User: The target is RNA 2',3'-cyclic phosphodiesterase: MTIEASGIRAFIAIELPDAVKKELGELQKKLSVAPERGIKWVAPDGIHLTLKFLGGVTPDCIEPVKQALTRATEGIKPFELEIRNLGAFPNLRRLVMVWCGLTGDLEHLNQLRKKVEEHISPMGFPPEKSPFSPHLILERLKENISPMARQSLSEKLAATNYHPGLRIPVTSISLMQSHLLSSGAVYKRLAVFPLKKW
The starting nanobody, numbered sequentially, is: QVQLVESGGGLVQPGGSLRLSCAASRSIGGALRSGWYRQAPGKERESVASHWFDGGADYADSVKGRFTISRDNAKNTVYLQMNSLKPEDTAVYYCTTLLFSSDKKSWGQGTQVTVSS

This is the structural model for those sequences.
Amino acid sequence: MTIEASGIRAFIAIELPDAVKKELGELQKKLSVAPERGIKWVAPDGIHLTLKFLGGVTPDCIEPVKQALTRATEGIKPFELEIRNLGAFPNLRRLVMVWCGLTGDLEHLNQLRKKVEEHISPMGFPPEKSPFSPHLILERLKENISPMARQSLSEKLAATNYHPGLRIPVTSISLMQSHLLSSGAVYKRLAVFPLKKW
Amino acid sequence: QVQLVESGGGLVQPGGSLRLSCAASRSIGGALRSGWYRQAPGKERESVASHWFDGGADYADSVKGRFTISRDNAKNTVYLQMNSLKPEDTAVYYCTTLLFSSDKKSWGQGTQVTVSS
């Protein structure tokens, strides 16, 4: 049903409060290293907690996906998360991606993620097999990054104890579309699905 | 280790299109990064396109707007749709995948793409 190359590039995410985006933007400035070649920053307005990547979604699948997400959010009460810690994938020595971690009500976050998976997977979006660990992606490193820049970044990450004390109230999830432009990725909110109040 | 097998290469005229496929021996649906590199004769291997686990994609400047990387998790396959091909795109194209659990990229054996009148 779904062909990533021929549809809307879509994903399901928790969006962040403006104050958190602003704080993460300031963090990105503090993490700057030279030379900047090969460093791809995620614009603060594009930082989000991805629950599930869908890939290409044909236009006629959008409404069924929305219906599935409405069902996935039923019975899930709002909860809170907190930004905390920095890390890298796959590790600090070989990093290709820098992230900010999340703590707080991880139990409800995991419940929400599982409900989304349960309702979306049967529609042709198979479950991912990687372990779920909630992250806010801050930057990606392209292959042409200098070894000096990679090392400097690794050292900054290792030296930073990141605990700004900011919370993320999770009251909804969003179906998002992404477009890749020469100026960077642009995101469009297709729909919002509120979590049920108790 | 993930074993990767590319297909879809061939000879095509300038302006034509090809779709490269990369079949993986095990699931790559959660791979940290999957991508395509190319190497023209006498040149260094260069990154062409990358698809990240969160759905992000990056492209070399020389192919932006012409090439699209995508992933079909059900078929365990990564694709590179190449449109508006130019002679400069002639190269051996290699698929790569980096898993969260791995320190090294896995590489395919490559598929030849030739763009010539």

Expert: All structures and outcomes here are computed predictions, not measurements.

User: What do the edits G29R, G56E and A57T do to the nanobody?

Expert: Predicted affinity increases greatly, making this the reference. The original residues only graze the target. In CDR1, R29 now packs against target P126 and K129 and hydrogen-bonds to P127's backbone. In CDR2, E56 forms a salt bridge with target K40, and T57's backbone hydrogen-bonds to it. Any of these could contribute.

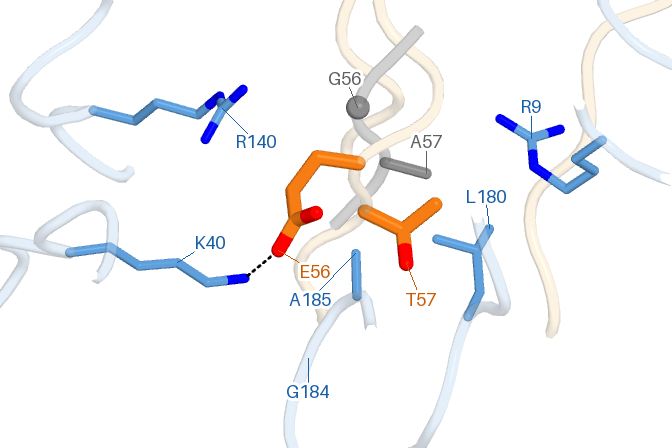
G56E and A57T near target K40 and R140, with old side chains gray, new ones orange and target residues blue. Only one of the repeated predictions is pictured each time, with dashes for its possible hydrogen bonds; the description keeps to bonds found in a majority of the models.

User: How about S27D, F53W, D58S and L99K?

Expert: They come out far behind in the prediction. W53 keeps the CDR2 contacts with target M97 and I137 and adds H135, while positions 27 and 99 change little. A plausible cost is that neutral S58 loses the salt bridge to target K40.

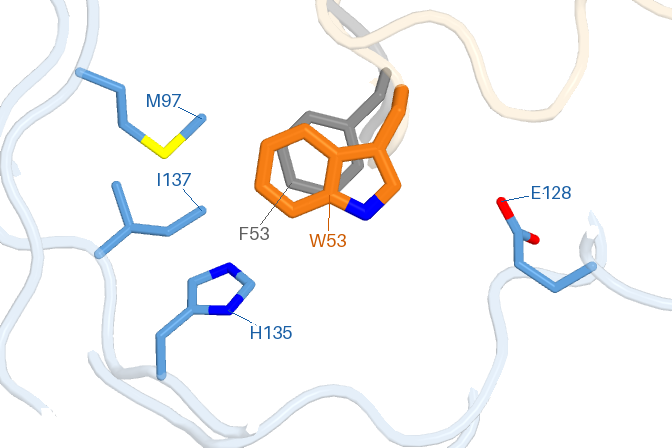
F53W near target M97, H135 and I137.

User: And R33Y, F53R, D58H and F100Y?

Expert: Predicted affinity decreases sharply, with no reliable placement of the binder. The edits remove charges that pair with target E143 and K40 and put arginine where phenylalanine meets hydrophobic M97 and I137. Their effects cannot be separated.

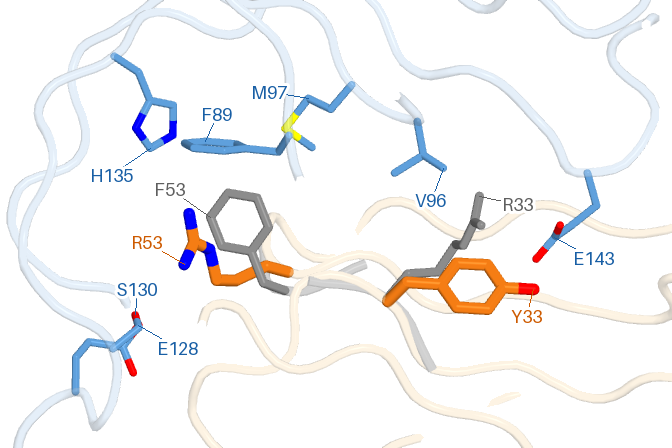
F53R and R33Y overlaid on the reference pose, near target M97 and E143.

User: What happens with L32Q, D54Y, F100L and D103N?

Expert: The design falls far behind in the prediction, and the binder shifts. Q32 and L100 leave target F89 for the area around target F53. Y54 and N103 give up salt bridges to target R140 and R93. The new contacts apparently fail to compensate.

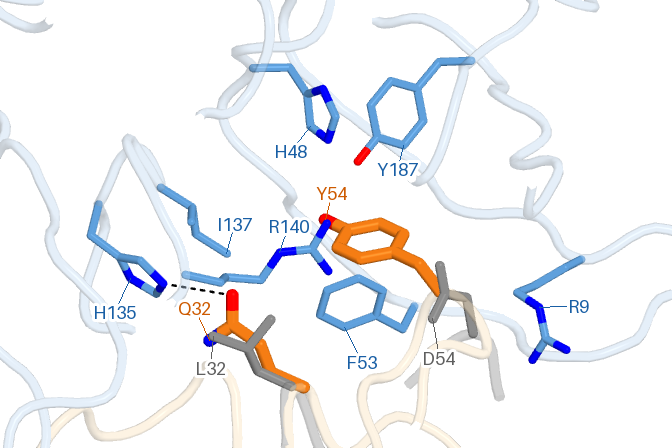
D54Y and L32Q near target F53 and R140, with the old binder overlaid on the new pose.

User: What about R29S, F53R and T57R?

Expert: Predicted affinity decreases. Short S29 loses the contacts with target P126, P127 and K129. R53 trades hydrophobic packing for a salt bridge with target E128, while R57 brings positive charge near target R9, which may repel it.

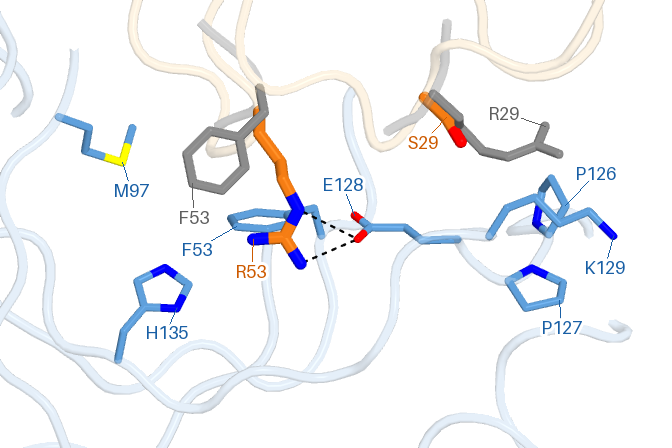
F53R and R29S near target M97, P126 and E128.

User: How does a trial of R33K, L99M and F100D fare?

Expert: It lands far behind in the prediction. K33 retains the salt bridge to target E143 but loses arginine's packing on V96 and hydrogen bond to L141's backbone. In CDR3, charged D100 gives up the ring's contact with target F89, probably another cost. Position 99 contributes little contact either way.

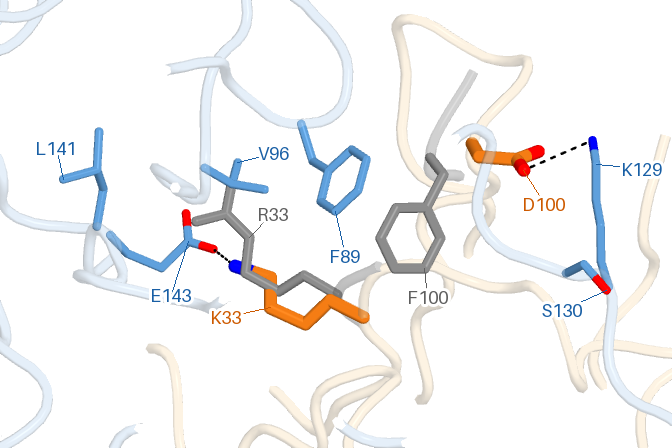
R33K and F100D near target F89, V96 and E143.

User: Suppose the edits are E56Y, D58E and D103Q?

Expert: Predicted affinity decreases substantially. Both salt bridges to target K40 disappear, as does D103's to target R93. E58 keeps its charge yet hardly reaches K40, suggesting that side-chain length matters here.

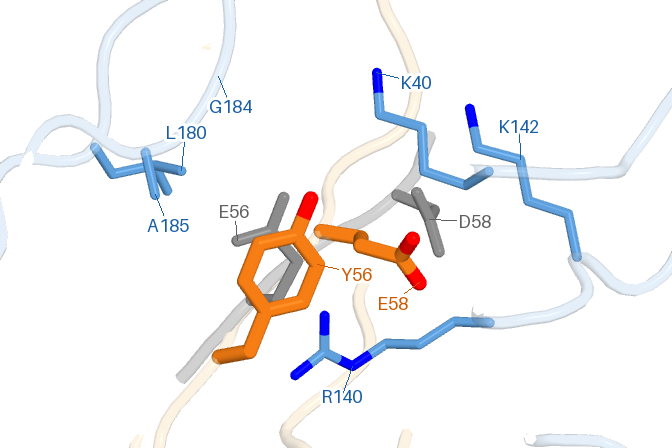
E56Y and D58E near target K40, R140 and K142.

User: And R33M, L98F, F100L and D103T?

Expert: These come out well behind in the prediction, in a shifted pose. Uncharged M33 has no stable target contact, F98 moves from target V96 to F89, and L100 moves from F89 to target F53. T103 loses its bonds to target N91 and R93.

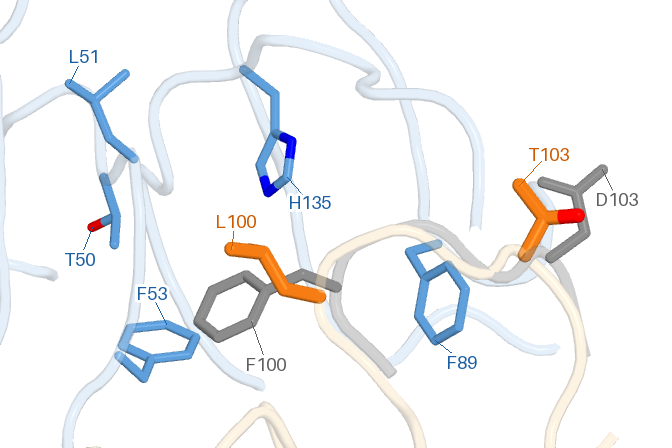
F100L and D103T near target F53 and F89, with the old binder overlaid on the new pose.

User: What do L32A, E56I, F100W and D103T give?

Expert: The design comes out ahead in the prediction and becomes the reference. W100 keeps target F89 and S130 and adds M97 and P131. Smaller A32 releases V96 and M97, perhaps making room for tryptophan. T103 packs against target P90. The gain comes despite losing salt bridges at 56 and 103, though no edit is isolated.

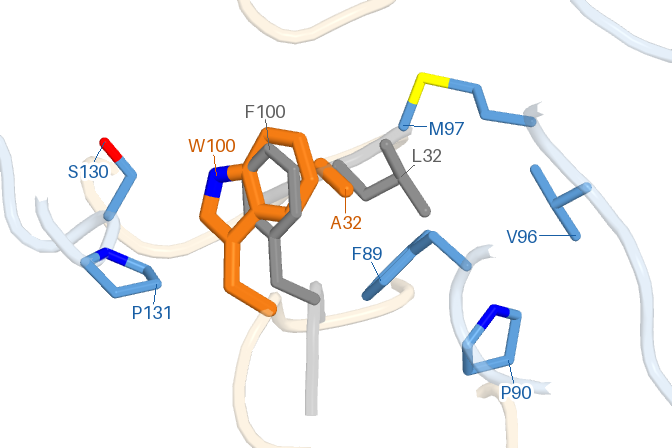
F100W and L32A near target F89, M97 and P131.

User: What about R29D, R33Y, D54L and D58Y?

Expert: Predicted affinity decreases steeply, and no dependable pose emerges. The edits remove the partners of target E143, R140 and K40 together, which may explain it.

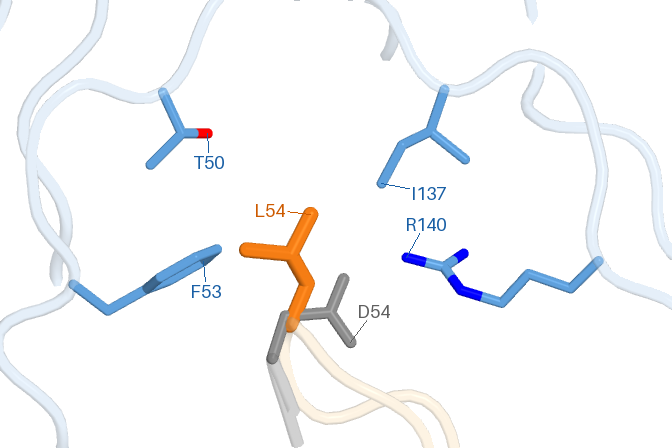
D54L overlaid on the reference pose, near target F53 and R140.

User: How do S50N, W100T and T103H compare?

Expert: They finish far behind in the prediction, with the binder's position uncertain. S50 only skims the target, and T103 rests on target P90. The likeliest cost is that threonine cannot cover tryptophan's broad patch around target F89 and M97.

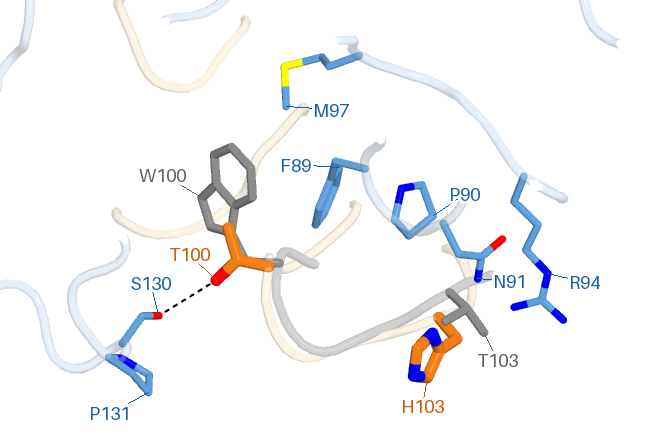
W100T and T103H near target F89, P90 and M97.

User: And R29D, F53L, D54E and G55V?

Expert: There is a large decrease in predicted affinity, without a trustworthy pose. The CDR2 edits look mild, but this loop normally meets target R9, F53, I137 and R140, and may need its exact shape. Reversing the charge at 29 could also contribute.

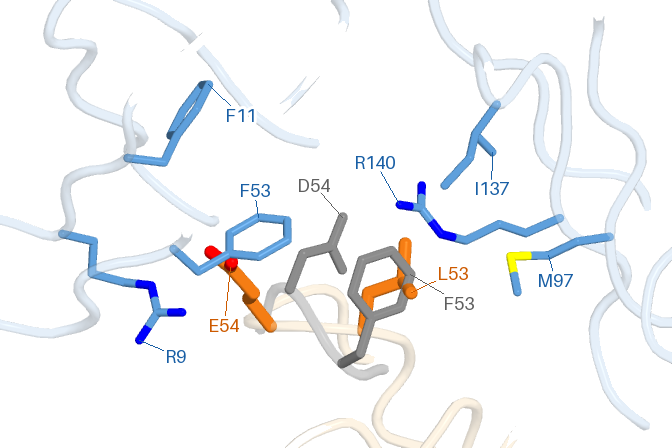
F53L and D54E overlaid on the reference pose, near target I137 and R140.

User: What happens with G30D, A32L, G55L and W100Y?

Expert: The prediction puts them far behind and cannot place the binder reliably. Replacing two glycines may restrict the loops, and the edits alter both A32 and W100, which share target F89. The cause remains unclear.

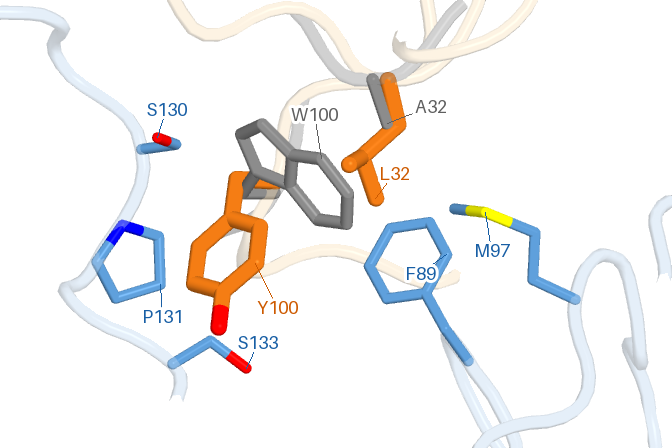
W100Y and A32L overlaid on the reference pose, near target F89 and M97.

User: How about R29Q, D58N and S102Y?

Expert: Predicted affinity decreases markedly. Q29 swaps packing on target P126 for a hydrogen bond to P127's backbone, and Y102 stays peripheral. N58 resembles aspartate in size but loses the salt bridge to target K40, suggesting that charge matters too.

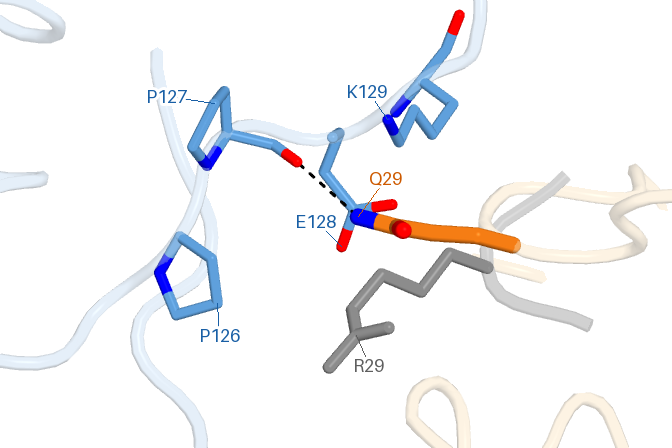
R29Q near target P126 and P127.

User: What do S27D, F53Y, L98R and L99I do?

Expert: They come out far behind in the prediction. Y53 gains a hydrogen bond to target H135 but loses I137. R98 leaves target V96, and binder R33 and W52 lose contacts too, so the hydrophobic center seems disturbed. D27 packs on target K129, while I99 stays marginal.

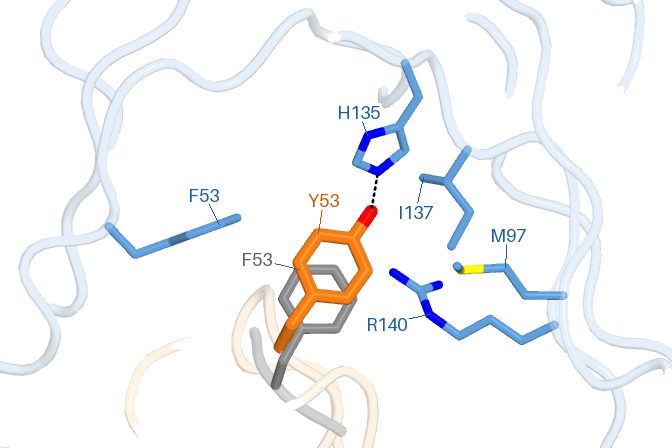
F53Y near target M97, H135 and I137.

User: And S27Q, R29M, S50T and F53S?

Expert: Predicted affinity decreases greatly. Small S53 loses the ring's packing on target M97 and I137, a likely cost. M29 leaves target P126, and T50 makes no lasting contact. Q27's new hydrogen bond to target P127 apparently cannot compensate.

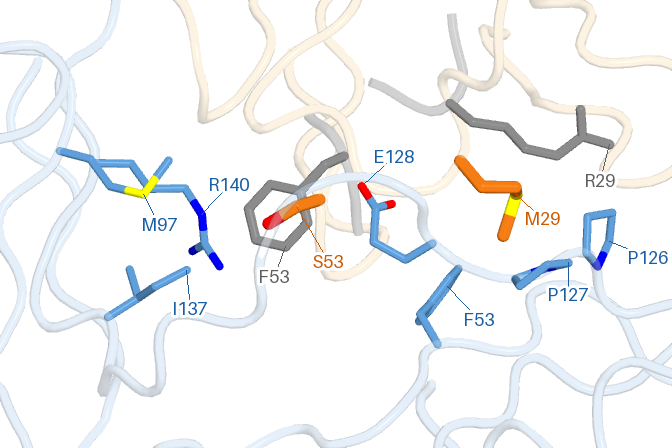
R29M and F53S near target M97, P126 and I137.

User: What about R29M, A32I and K104D?

Expert: The design comes out behind in the prediction. M29 still packs on target P126, I32 keeps target F89, and D104 replaces a like-charge encounter with target R94 by a salt bridge. These contacts look favorable and do not explain the result.

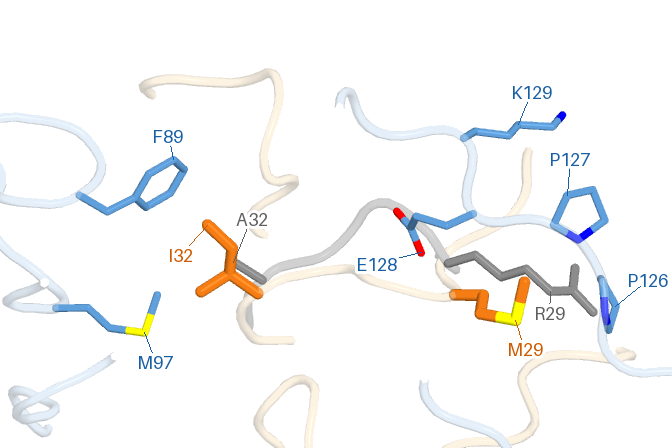
R29M and A32I near target F89 and P126.

User: Which design is best overall?

Expert: The reference from trial 9 is far ahead of the start in the prediction. It carries G29R, L32A, G56I, A57T, F100W and D103T: QVQLVESGGGLVQPGGSLRLSCAASRSIRGAARSGWYRQAPGKERESVASHWFDGITDYADSVKGRFTISRDNAKNTVYLQMNSLKPEDTAVYYCTTLLWSSTKKSWGQGTQVTVSS

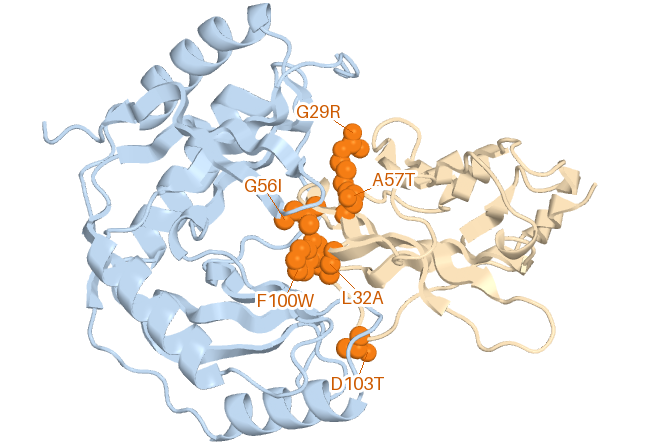
The final complex, with the target pale blue, the binder pale orange and changed side chains as orange spheres.

User: What does this target want from a binder?

Expert: The predictions favor a hydrophobic center with specific charges around it. Binder W52, F53, L98 and W100 cover target F89, V96, M97 and I137, with tryptophan at 100 favored alongside a small residue at 32. Binder R33 and K105 pair with target E143, which Y37 also hydrogen-bonds. The short acids D54 and D58 pair with target R140 and K40, and R29 reaches target P126. Acids at 56 and 103 appear dispensable.

The predictions argue against small or charged residues in the center and against replacing R33, F53, D54 or D58, even with similar side chains. An added salt bridge does not guarantee a gain. Because every trial combines edits, each single-position preference remains an inference.